The target is a bacterial alpha/beta hydrolase.

Target sequence: MTVVLVHGNPETDAIWDPLVDRLGRDDVVRLSPPGFGAPLPDDFPATAPAYRDWLTAEVAAMGGPVDLVGHDWGGGHVMGLVMTRPDLVRSWVCDILGSFDPEYVWHDLAQLWQTPGTGEAVVAQMFGGTLDDRATGLTALGIPDSTARSIASGQGPEMGRALLALYRSAPNTAMAETGRRLPSAAARPGLAILATEDGYVGTPEMHRRSAALAGARVEVLDGLGHWWMLQDPDRAAEVLGRFWDSLD

Starting minibinder sequence: GNLTPEEMQAEFDKALAEYVKIYPDVDPKGVRLFQRIVADALSGKSTEKWAYQIVEFLRKQAALK

Structure prediction before any mutation:
């Protein structure tokens, strides 16, 4: 069964390297959303619906149901696919289910990005400067130097444009609308990752309510943050392996 | 470093004042958002600890002019 890994922002598929090494599988595909470590076509609007349609087309071209793992906005794209084309999905994993709760409020950095003028200045600085400037910012978040430099090499003005379009397409009203559709994701087995130190994607209660609506099992990653797959790749591989093994 | 919350607030106030002086047409919603984010980080109301990053952003923006 093909495993499809979908990363978020402001990263590239390099976040999966330690996990893929630990999984030891020959059937892992890493997809990069347009503008996030992959080219941003001029006519791609970079909205949440456009990324859902992009992911749907990529998975459909693989010819069968897949096991999806979505991190950050990759989780949002995965949820959009599973809710509209469950026939393409054997199972799904998402680490942002708390962000779809009706009480969720976008984190501070997202609110900056969503603010006209301010958001443009913030992304210009985030994705400008030297490779070392960008890698230092990523390393300060706790990303190892080798991964931080690889991610930084994929950052630039295209990622800034894609990021602003994506976040501005997804105000809290749109996130709550996705939340109201979570029961349709129960058509396929799901795993909700609850990383206890991830402050971007809602409270533990928000994750649990959303997981219950989606019929998803909850895996609590005590002490891990937003990049749990980098922070403890052994535990990440074990958790995912147990989930897939449980599906027969 | 290891600035106290009061010292970091002072660094933020100085950086914000220079930023607004250099960019007088900046969107006031963005300014209020910077102020709220820093206040929440320094009071412990937020798990997001962006105070240092916002000060550095403001300084770098001011240095561009």
């Amino acid at each position: 069964m093909t495993v499809v890994l979908v990363h978020g922002n402001p990263e590239t598929d390099a976040i999966w390297d330690p996990l893929v090494d630990r999984l030891g599988r020959d059937d892992v595909v890493r997809l990069s959303p347009p503008g996030f470590g992959a080219p941003l076509p001029d006519d791609f609007p970079a909205t949440a619906p456009a990324y859902r349609d992009w992911l749907t087309a990529e998975v459909a071209a693989m010819g069968g149901p897949v096991d999806l793992v979505g991190h950050d906005w990759g989780g949002g794209h995965v949820m959009g696919l599973v809710m509209t084309r469950p026939d393409l999905v054997r199972s799904w994993v998402c680490d942002i289910l708390g962000s779809f709760d009706p009480e969720y409020v976008w984190h501070d950095l997202a609110q900056l990005w969503q603010t006209p003028g301010t958001g443009e200045a913030v992304v210009a600085q985030m994705f400008g400067g030297t490779l070392d400037d960008r890698a230092t910012g990523l390393t300060a978040l706790g990303i190892p130097d080798s991964t931080a430099r690889s991610i930084a090499s994929g950052q630039g003005p295209e990622m800034g444009r894609a990021l602003l379009a994506l976040y501005r397409s997804a105000p809290n009203t749109a996130m709550a609308e996705t939340g109201r559709r979570l029961p349709s994701a129960a058509a396929r087995p799901g795993l909700a990752i609850l990383a206890t130190e991830d402050g971007y994607v809602g409270t533990p209660e928000m994750h649990r309510r959303s997981a219950a609506l989606a019929g998803a099992r909850v895996e609590v990653l005590d002490g891990l943050g937003h990049w749990w797959m980098l922070q403890d790749p052994d535990r990440a591989a074990e958790v995912l392996g147990r989930f897939w093994d449980s599906l027969d | 470093g290891n600035l106290t919350p009061e010292e970091m607030q002072a660094e933020f106030d100085k950086a914000l004042a220079e930023y607004v002086k250099i960019y007088p047409d900046v969107d006031p919603k963005g300014v209020r958002l910077f102020q709220r984010i820093v206040a929440d980080a320094l009071s412990g109301k937020s798990t997001e600890k962006w105070a240092y990053q916002i000060v550095e952003f403001l300084r770098k923006q001011a240095a561009l002019k």

All structures and changes in binding described here are computational predictions, and none has been checked by measurement.

The mutation K49P is predicted to diminish binding sharply. The binder's Lys49, in helix 3, has no steady contact with the target, yet the proline mutant cannot be placed on the target reliably. Proline lacks the backbone NH that helical hydrogen bonds use, so a distorted helix is a plausible cause. The starting design remains the parent.

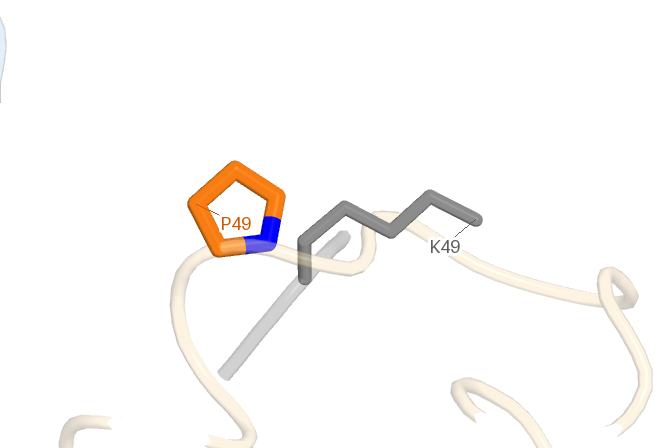
K49P laid onto the parent's pose, with the old side chain gray and the new one orange; target residues, blue in close-ups, are too distant to appear here. In every panel, a dashed line is a polar contact in that particular model; the text goes by what most predictions agree on, which may be fewer bonds.

R36Y also brings a large drop in predicted binding. In the parent, Arg36 of helix 2 forms a salt bridge with the target's Asp108. A neutral tyrosine cannot supply that charge pairing, which may be why no convincing complex emerges. Arginine stays.

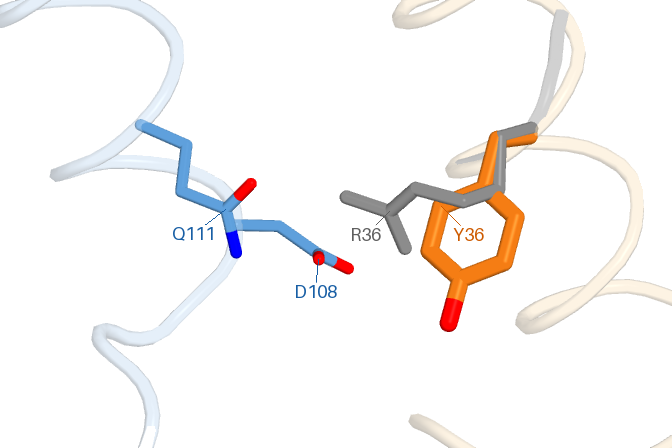
R36Y overlaid on the parent's pose, with the target's Asp108 and Gln111.

I22A+G30V is predicted to boost binding greatly and becomes the parent. Position 22, in helix 1, makes no lasting target contact before or after. In helix 2, Gly30 grazes the target's Thr115 and Thr118, and valine extends that light touch to Leu112. Elsewhere, the binder's Lys49 settles against Thr139, while its Phe34 leaves Thr118. Valine may fill a little spare room, but neither mutation is tested alone, so the credit cannot be assigned.

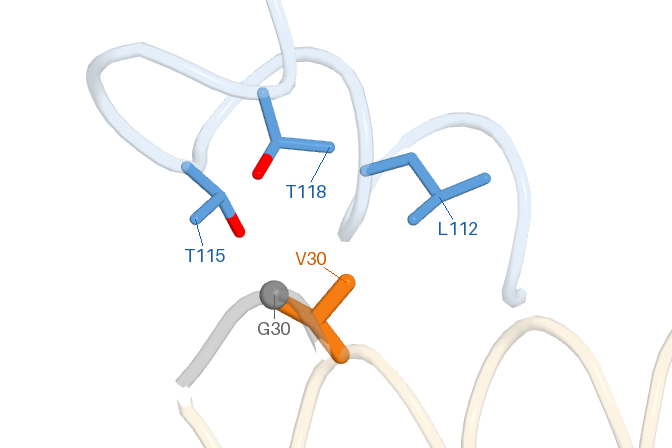
G30V with the target's Leu112, Thr115 and Thr118.

With Q61L, predicted binding falls steeply, and the parent is kept. Gln61 in helix 3 only brushes the target's Ala121, but the leucine mutant has no dependable bound position. So faint a contact does not explain so large a loss.

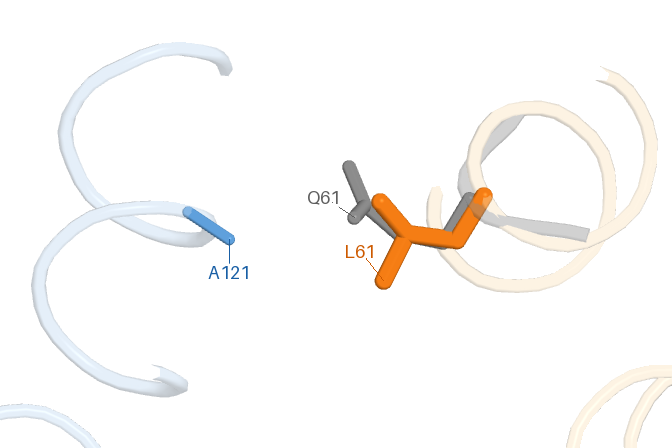
Q61L on the parent's pose, beside the target's Ala121.

I37M is predicted to boost binding and is carried forward. Ile37 in helix 2 rests against the target's Asp108 and Leu112. Methionine keeps both and also reaches Leu109, although the binder's Lys49 loses its contact with Thr139. A longer, unbranched hydrophobic chain probably fits these leucines more closely.

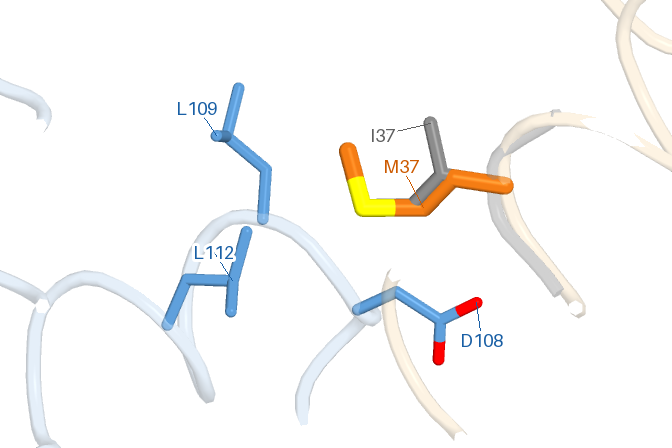
I37M with the target's Asp108, Leu109 and Leu112.

The double mutant R36E+M37W is expected to diminish binding severely and is set aside. The parent's Arg36 pairs with the target's Asp108, and its Met37 lies against Asp108, Leu109 and Leu112. The mutant yields no trustworthy arrangement. Glutamate could repel the aspartate and tryptophan could crowd the leucines, but their effects cannot be separated here.

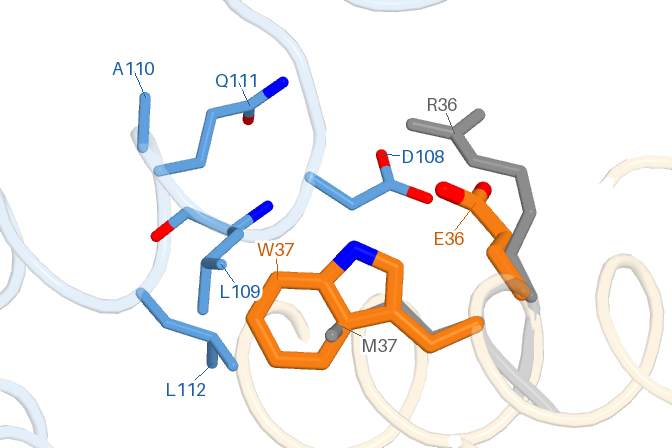
R36E+M37W on the parent's pose, with target residues Asp108 through Leu112.

D40S leaves predicted binding about the same. Asp40 in helix 2 sits near the target's Asp108, another negative charge, whereas serine makes no steady contact. Removing a like charge can help, but this pair apparently costs little. The parent keeps Asp40.

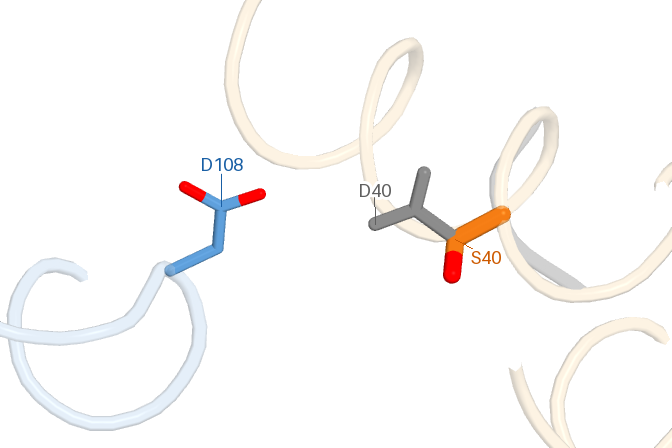
D40S near the target's Asp108.

F57V is predicted to diminish binding and is not adopted. Phe57 in helix 3 spreads across the target's Ala121, Val122 and Gln125, while the smaller valine reaches only Gln125. The binder's Gln53 and Lys60 gain hydrogen bonds to Gln125, and its Gln61 leans on Ala121, but its Thr47 loses a hydrogen bond to the backbone of Ala140. The new contacts seem a poor substitute for the ring's broad nonpolar surface.

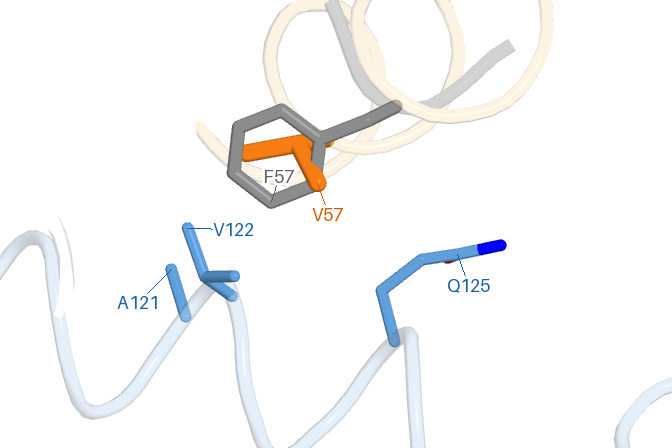
F57V with the target's Ala121, Val122 and Gln125.

At the same position, F57R diminishes modelled binding drastically. Where phenylalanine covers the target's Ala121, Val122 and Gln125, arginine gives no well-defined complex. It is large but charged, which suggests that this patch needs hydrophobic character as well as size. Phe57 is retained.

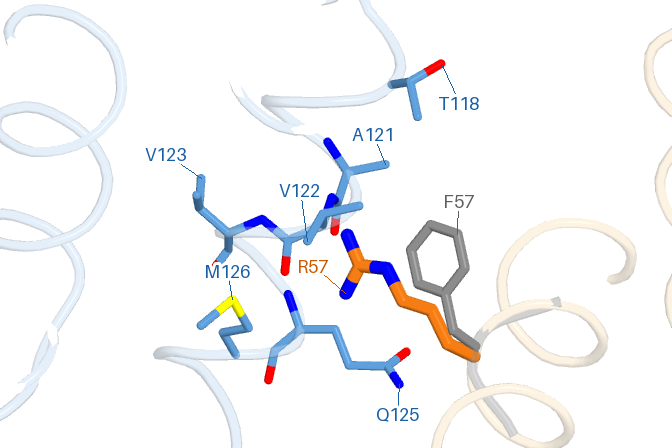
F57R on the parent's pose, among target residues including Ala121, Val122, Gln125 and Met126.

A large loss of predicted binding follows from V30Q, so valine stays. The parent's Val30 sits against the target's Thr118. Glutamine keeps that contact, adds a hydrogen bond to it and meets Thr115, while the binder's Thr47 stops resting on Ala140. The added contacts do not account for the outcome, though partly burying a longer polar side chain may cost more than the hydrogen bond returns.

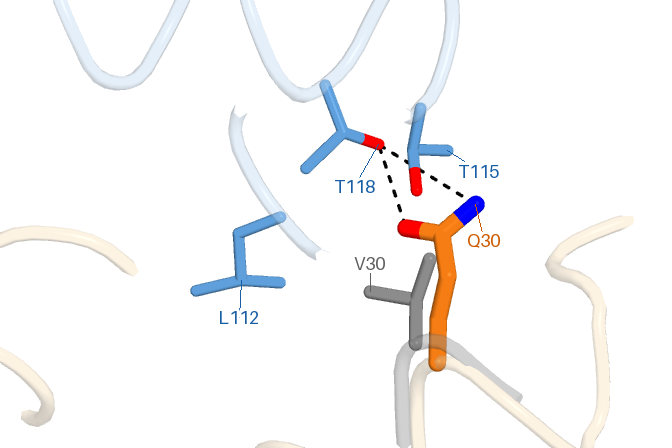
V30Q with the target's Leu112, Thr115 and Thr118.

W50M is predicted to boost binding, making this mutant the parent. Trp50 in helix 3 contacts the target's Leu109, Ala140 and Leu141, and methionine retains only Leu141. Next door, however, the binder's Lys49 regains Thr139 and forms a salt bridge with the target's Asp145. The slimmer side chain may let this end of the helix sit more favorably.

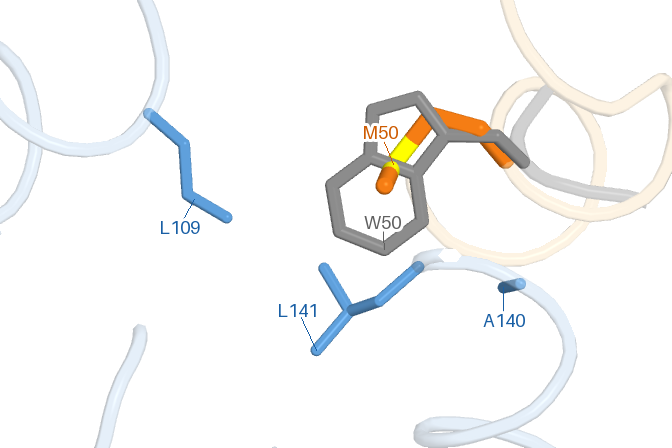
W50M with the target's Leu109, Ala140 and Leu141.

For L33Y, the prediction is greatly diminished binding. Leu33 in helix 2 nestles among the target's Asp108, Gln111 and Leu112. With tyrosine the binder shifts, and the ring meets Leu109, Leu112 and Val122 while the side chain hydrogen bonds to Gln125. The binder's Phe34 trades Leu112 for Gln125, its Asp27 hydrogen bonds to Thr118, and its Ser46 meets Ala140, but its Arg36 and Met37 no longer press against Asp108. Tyrosine seems too bulky for the original seat, and leucine is kept.

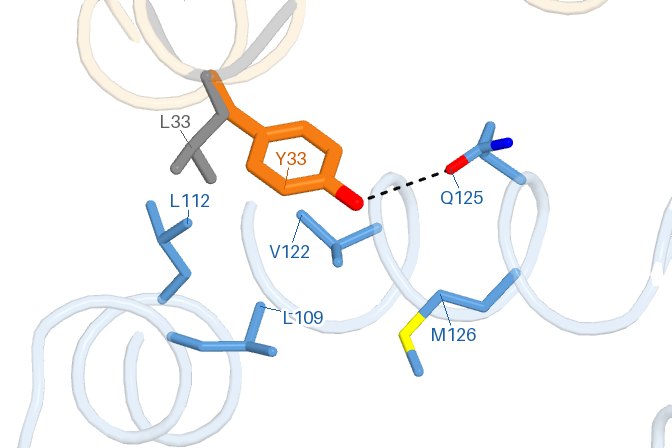
L33Y with the parent laid onto the mutant's pose, showing the target's Leu109, Leu112, Val122, Gln125 and Met126.

K60A makes no appreciable difference to predicted binding and is not carried forward. Both lysine and alanine at this helix 3 position merely skim the target's Gln125, suggesting that the long charged chain contributes little.

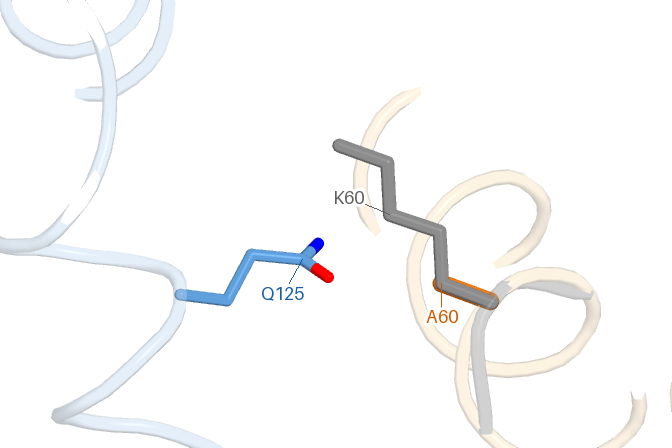
K60A beside the target's Gln125.

Computed binding holds roughly level with T47I. Thr47, in a binder loop, lies against the target's Ala140 and hydrogen bonds to its backbone. Isoleucine gives up that bond but contacts both Ala140 and Gly142. Packing is also lost between the binder's Arg36 and Asp108, and between its Met50 and Leu141. Gains and losses may cancel, and the parent is unchanged.

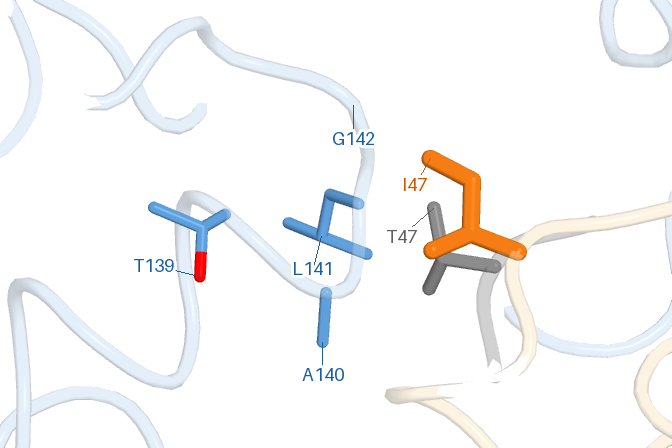
T47I with target residues Thr139 through Gly142.

K29A is predicted to diminish binding heavily, so lysine remains. Lys29 in helix 2 lies along the target's Gln111, and the alanine mutant finds no reliable placement. The lysine's reach or its positive charge may matter, though this contact alone hardly explains the size of the loss.

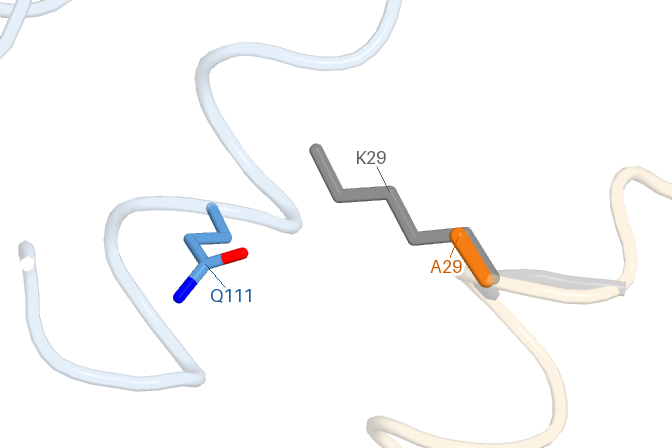
K29A on the parent's pose, with the target's Gln111.

K60R is predicted to leave binding essentially unchanged, and Lys60 stays. Arginine, like lysine, makes only glancing contact with the target's Gln125. Together with the alanine mutant, this points to a tolerant position.

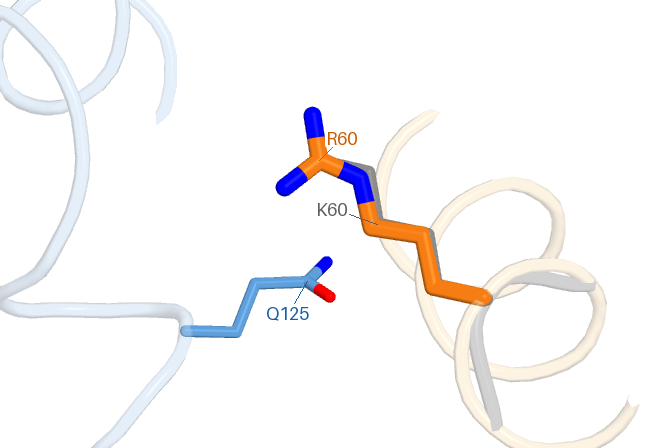
K60R beside the target's Gln125.

The best design overall carries I22A+G30V+I37M+W50M and is predicted to bind far better than the start, with a confidently modelled interface.

Its sequence: GNLTPEEMQAEFDKALAEYVKAYPDVDPKVVRLFQRMVADALSGKSTEKMAYQIVEFLRKQAALK

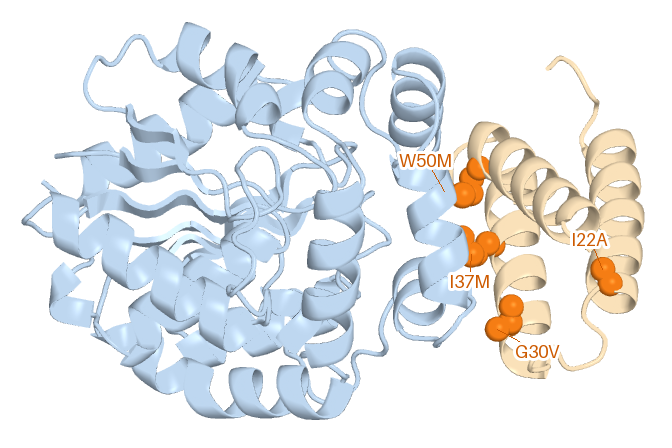
The whole final complex, with the target pale blue, the binder pale orange and side chains that differ from the start as orange spheres.

Against this target, the predictions favor well-fitted hydrophobic side chains flanked by positive charges. On the binder's helix 2, that means Leu33, Phe34 and Met37 around the target's Leu112, a compact Val30 by Thr118, Arg36 paired with Asp108, and Lys29 along Gln111. On helix 3, they favor the ring of Phe57 over the target's Ala121, Val122 and Gln125, methionine over tryptophan at position 50 against Leu141, and Lys49 within reach of Thr139 and Asp145. Binder positions 40, 47 and 60 tolerate the substitutions tried.

The predictions argue against proline at 49, leucine at 61, glutamine at 30, tyrosine at 33, a small or charged residue at 57, and removing the basic side chains at 29 or 36. Extra contacts are no guarantee of better predicted binding, so judge each side chain by how the whole interface settles around it.